# Fitting a minibinder to an invasion associated locus B protein

The surface covered by this binder has two parts: a face of β-strands that mixes hydrophobic and polar side chains, and a largely hydrophobic helical stretch near the N-terminus. It belongs to an invasion associated locus B family protein from *Thiomicrospira microaerophila*.

Target sequence: MQQAWLAPQLKKLAAISVISVFSLSSHATAQQPKIEQTHYQDWLLVCAEQQDSKQCQMMQTLSVEQGEQSQRVLQAIVTRNGEQRLLEISVPLGVDLRPGLLIQIDEGEVGSAPYLTCNANGCAAVIALDNKVWRQLRAGQKAKIGIRGLGQPENTLLQLSLKGFTAASNALIQN

Starting binder, with 69 residues and three helices: MELTLEEMLEELKKKHPSKEEKYEVAQELFSLFQEFLEEKKKNGEDVDPTLTSIAKRQIISKLLEYINS

Computed backbone of the complex, before any changes:
Amino acid sequence: MQQAWLAPQLKKLAAISVISVFSLSSHATAQQPKIEQTHYQDWLLVCAEQQDSKQCQMMQTLSVEQGEQSQRVLQAIVTRNGEQRLLEISVPLGVDLRPGLLIQIDEGEVGSAPYLTCNANGCAAVIALDNKVWRQLRAGQKAKIGIRGLGQPENTLLQLSLKGFTAASNALIQN
Amino acid sequence: MELTLEEMLEELKKKHPSKEEKYEVAQELFSLFQEFLEEKKKNGEDVDPTLTSIAKRQIISKLLEYINS
Repeated sequence: MQQAWLAPQLKKLAAISVISVFSLSSHATAQQPKIEQTHYQDWLLVCAEQQDSKQCQMMQTLSVEQGEQSQRVLQAIVTRNGEQRLLEISVPLGVDLRPGLLIQIDEGEVGSAPYLTCNANGCAAVIALDNKVWRQLRAGQKAKIGIRGLGQPENTLLQLSLKGFTAASNALIQN
Repeated sequence: MELTLEEMLEELKKKHPSKEEKYEVAQELFSLFQEFLEEKKKNGEDVDPTLTSIAKRQIISKLLEYINS
């Protein structure tokens, strides 16, 4: 999906570079889209607004320093589509997919989610956030994420901070 | 010839764009991706809303990194 969509879009982007000055004058009467960022402690709310629609997500990225480079090891994105709330967790390629992704909010129940898809950017698991889990996240301090490297005997445990989760989620609900 | 989004954004960074130019590119790319998704939906080609949502959120995250680079 991701790579296949990009090739046609690159051709459109190149054409738009030449034509977009004229097209914006004659076809795009709408206001320019805006991307806004707001920090809520350890969570970042990002909203993309175009005309009468606004799409927001709140996110946290964990990275480790490896020499002079910083490498992303986990990205968590929370979004809302109507009343549906989703937590998407992406991890680097090379994980053992079979155990799935493990998650534990504070000292609560350890849950698991299957990985849904992998692409060049990593493997993603998607967790539907029912009211119970939603309340746990909003009241919690941290979420432990367990991933298993392929061929490794033990899980790697990563921690998401829940500092600012409530404030960011309140803003997410308000659009 | 066929660049990934990340490779294209890395090439654009080398031109030392202004913050305004970065926002313009990011907004155009997001709009193009949304048009791509709408076109596939109209043609009945991609109907898995979960995968579509993951792709959209990943793209927003990459565009944000570019804006803040």

All structures and binding effects here are computed estimates, untested by experiment. Each round mutates the incumbent, the best design so far, and only improvements are carried forward.

## Along the strands

Round 1 makes F30A, and predicted affinity is compromised. F30, on binder helix 2, rests against target A48. The alanine variant cannot be placed reliably, but a methyl group probably covers too little of the surface beneath the ring.

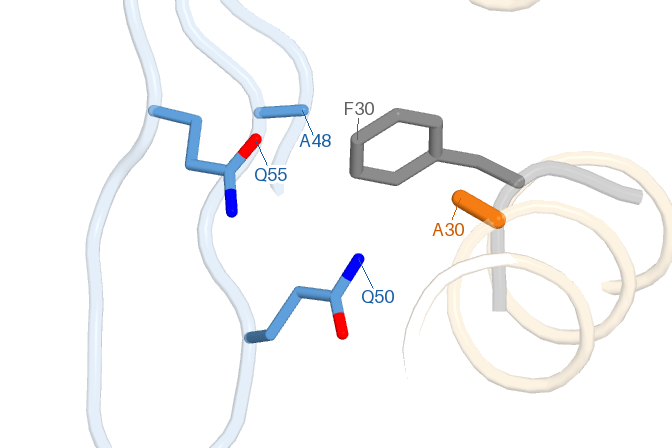
F30A beside target A48, Q50 and Q55, with the old side chain gray, the new one orange and target residues blue. Each close-up shows one of several predicted models, with close polar atoms joined by dashes; the description keeps to bonds found in a majority of the models.

Round 2 examines R57I, and the predicted result is rough parity with the incumbent. On helix 3, the arginine lies against target Q57, I77 and T79 and forms a salt bridge with E88. Isoleucine still touches the last three but cannot pair charges. Nearby, binder S61 switches its hydrogen bond from target Q75 to Q57. The salt bridge appears dispensable when packing remains.

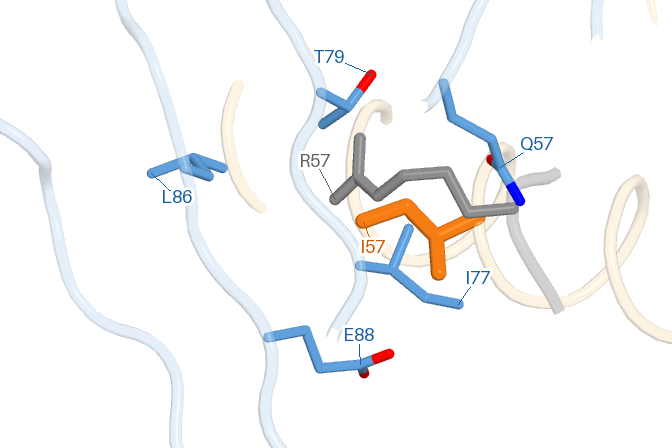
R57I among target Q57, I77, T79 and E88.

In round 3, Q34E is predicted to be binding-neutral. Binder Q34 only grazes target Q50 and Q55, which may explain why a new charge matters little, although the variant's geometry is uncertain.

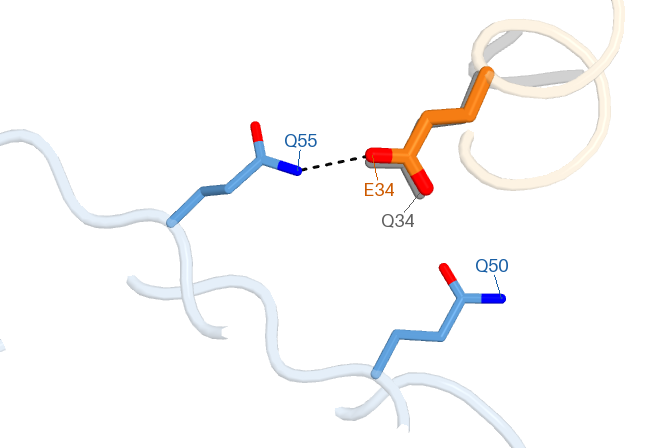
Q34E near target Q50 and Q55.

Round 4 makes Q27E, and modeled target engagement improves. Both side chains lie along target P33, K34 and I35, but glutamate adds a hydrogen bond to the I35 backbone. A carboxylate is a strong acceptor for a backbone NH and plausibly anchors helix 2 to this strand. Binder R57 also gains a hydrogen bond to target T79. Q27E is carried forward.

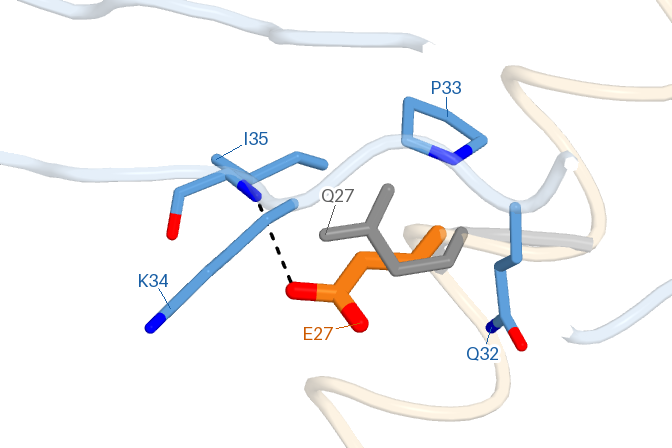
Q27E alongside target Q32, P33, K34 and I35.

## The helical contact and the polar patch

Round 5 pairs L32F with I54P, and the predicted binding outlook is strongly negative. In the incumbent, L32 meets W5 and Q9 of the target helix, while I54 touches target E88. No dependable pose emerges for the variant. Proline may disrupt helix 3, and phenylalanine may crowd the target helix, but their effects cannot be separated.

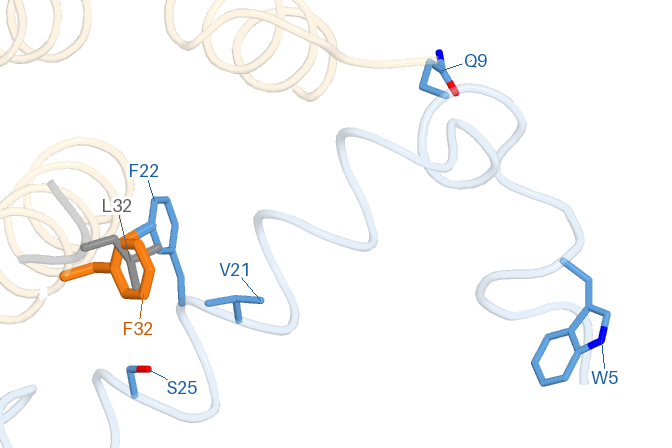
L32F with target W5, Q9 and F22.

With E65L in round 6, predicted affinity falls. Binder E65 forms a salt bridge with target R72. The leucine variant's placement is unclear, but replacing a counter-charge with hydrocarbon beside an arginine is a likely cost.

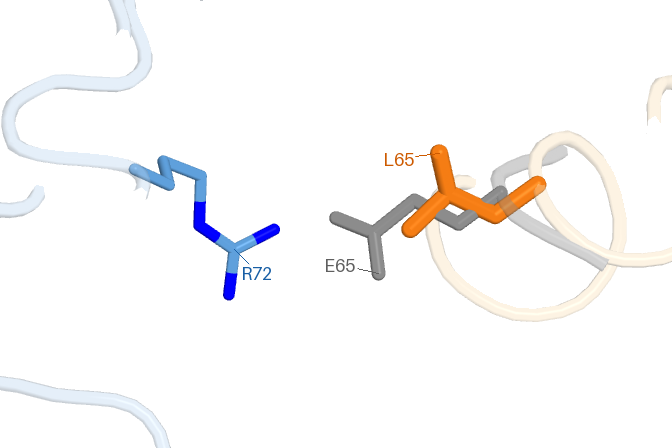
E65L opposite target R72.

Round 7 examines S61Q, and the computed result is a large loss relative to the incumbent. Binder S61 hydrogen-bonds to target Q75. Glutamine can make such bonds too, so its greater length is the suspected problem, though there is no trustworthy structure to confirm crowding.

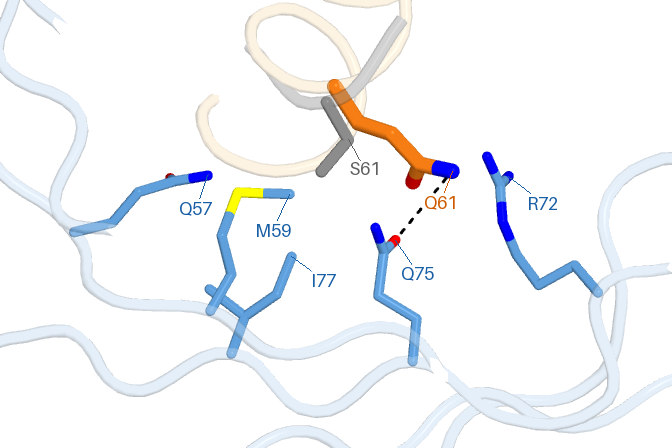
S61Q among target Q57, M59, Q75 and I77.

## Around the binder's N-terminus

In round 8, E6S is expected to leave binding about the same. E6, on binder helix 1, only brushes target N121, and serine finds no lasting partner. Added packing elsewhere, of binder M8 on target L10 and binder L64 on target L44, brings no evident benefit.

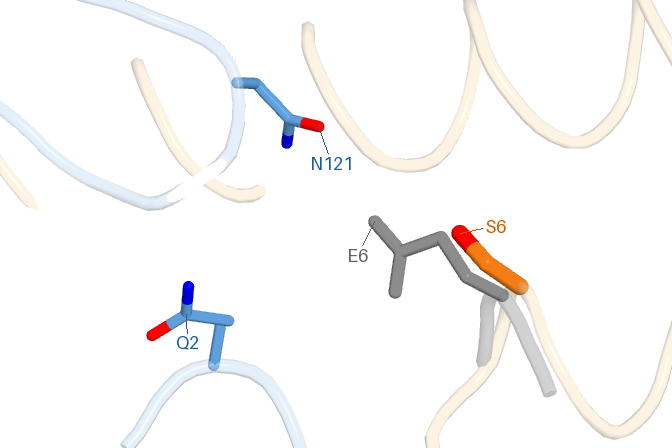
E6S near target Q2 and N121.

Round 9 makes E2A, and modeled engagement is comparable to the incumbent's. Binder E2 sits in a loop and scarcely reaches target L10, while alanine makes no stable contact. The hydrogen bond from binder R57 to target T79 disappears, suggesting that it contributes little. Neither N-terminal mutation is kept.

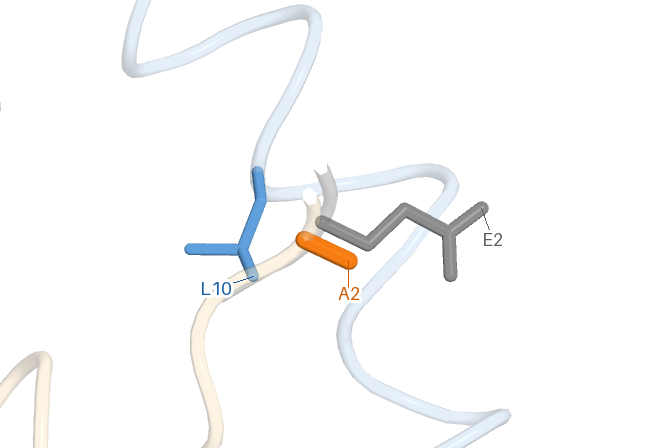
E2A near target L10.

## Both sides of helix 2 and their neighbors

Round 10 combines E27W and S61T, and the computed outlook is sharply negative. The original residues hydrogen-bond to the target's I35 backbone and to Q75, respectively. Tryptophan lacks glutamate's acceptor oxygens, and threonine adds a branch where room may be scarce. With the bound arrangement unresolved, either or both could be responsible.

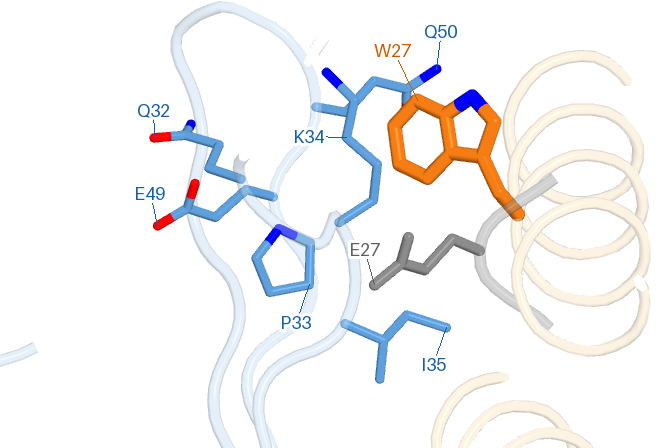
E27W alongside target P33, K34 and I35.

With Y23D in round 11, predicted affinity is reduced. The incumbent's Y23 hydrogen-bonds to target Q37. Aspartate is probably too short to do the same and offers no aromatic surface, although the model does not settle on a pose.

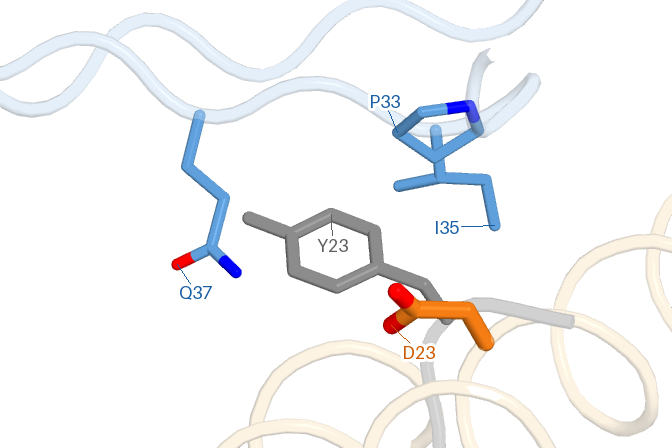
Y23D beside target P33, I35 and Q37.

Round 12 examines M8F with E65T, and the result is a predicted loss. Binder M8 nestles against L13 of the target helix, and binder E65 pairs with target R72. The new contacts are uncertain. Removing the negative charge echoes round 6, but a rigid ring in place of flexible methionine could also contribute.

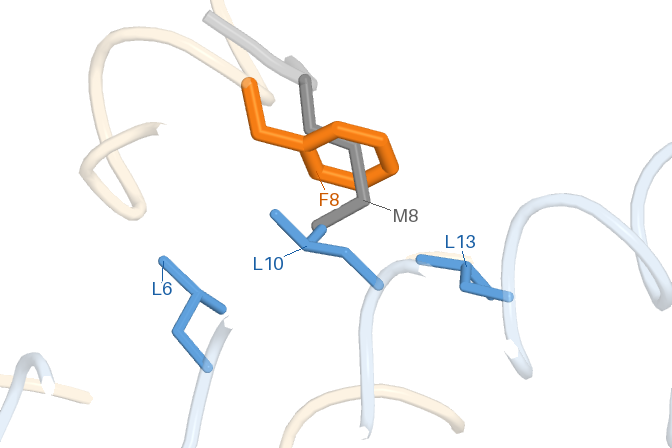
M8F facing target L6, L10 and L13.

In round 13, L29G is predicted to hinder binding severely. Binder L29 leans on target W5. Glycine removes that hydrophobic side chain and tends to destabilize helices. Both costs are plausible, though the variant yields no reliable complex to inspect.

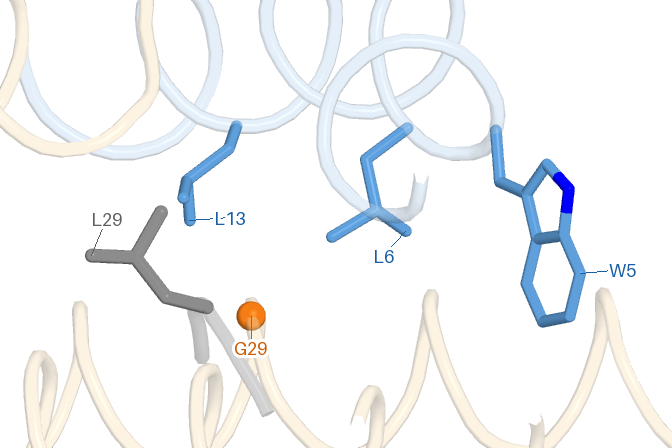
L29G facing target W5, L6 and L13.

## The hydrophobic patch on the strands

Round 14 makes L64V, and modeled engagement improves greatly. Valine touches the same target residues as leucine: Q37, V46 and M59. Elsewhere, binder S61 gains packing against target M59, and binder R57 gains a backbone hydrogen bond with target Q57 while losing its bond to T79. The shorter side chain may let helix 3 settle more closely onto the strands. L64V joins Q27E in the incumbent.

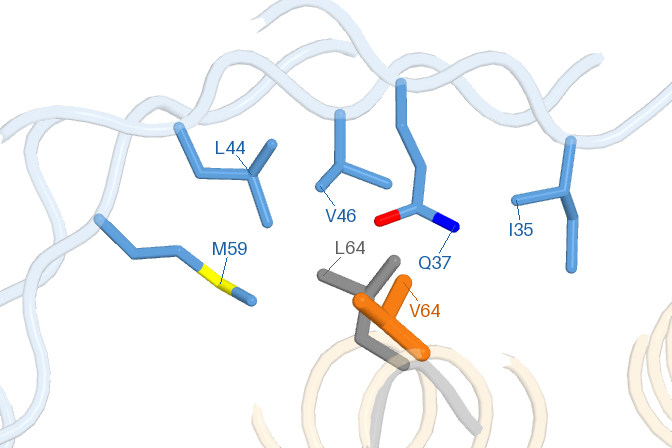
L64V among target Q37, L44, V46 and M59.

Round 15 pairs F30L with I60L, and the predicted outlook is positive. Binder position 30 shifts its contact from target A48 to P33 and I35. Leucine at binder position 60 retains contact with target V46 and Q57 and also reaches I35. Farther away, binder L5 gains a backbone hydrogen bond with target Q3. The two leucines may enclose I35 more snugly, but neither can be credited alone. Both are kept.

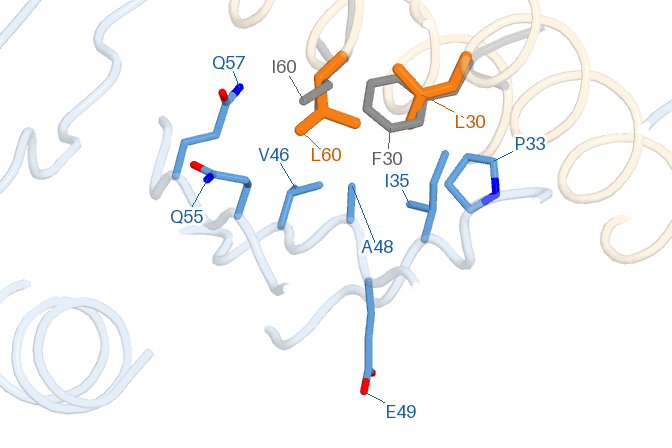
F30L and I60L with target P33, I35, V46, A48 and Q57.

## The whole interface

The best design carries Q27E, F30L, I60L and L64V. It is predicted to bind far better than the starting design, and its interface is modeled with confidence.

Final sequence: MELTLEEMLEELKKKHPSKEEKYEVAEELLSLFQEFLEEKKKNGEDVDPTLTSIAKRQILSKLVEYINS

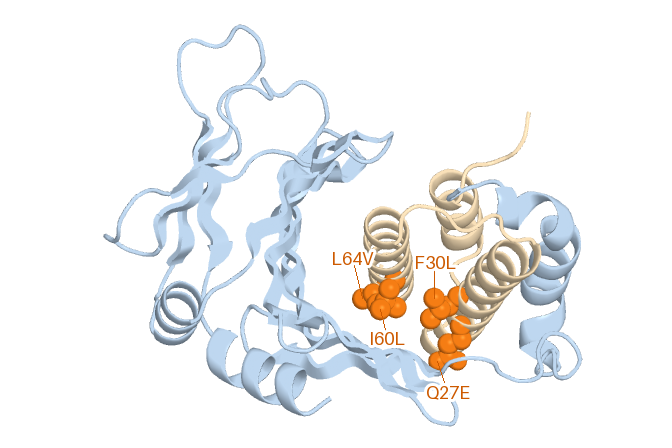
The final complex, with the target pale blue, the binder pale orange and side chains that differ from the start as orange spheres.

Against the strands, the predictions favor hydrophobic side chains of moderate size: valine at binder position 64 over target V46 and M59, and leucines at 30 and 60, taken together, around target I35. Against the target helix, they favor retaining binder L29 beside target W5.

The favored polar residues are E27 at the target's I35 backbone, Y23 reaching target Q37, and a small serine at 61 facing target Q75. Glutamate is also preferred at binder position 65, where it pairs with target R72 in earlier models and hydrogen-bonds to Q75 in the final one. Binder positions 2, 6, 34 and 57 tolerate the substitutions tried.

The predictions argue against alanine at binder position 30, glycine at 29, aspartate at 23, glutamine at 61 and removing the charge at 65. Proline within helix 3 and tryptophan at 27 also deserve caution, although each is tested only alongside another mutation.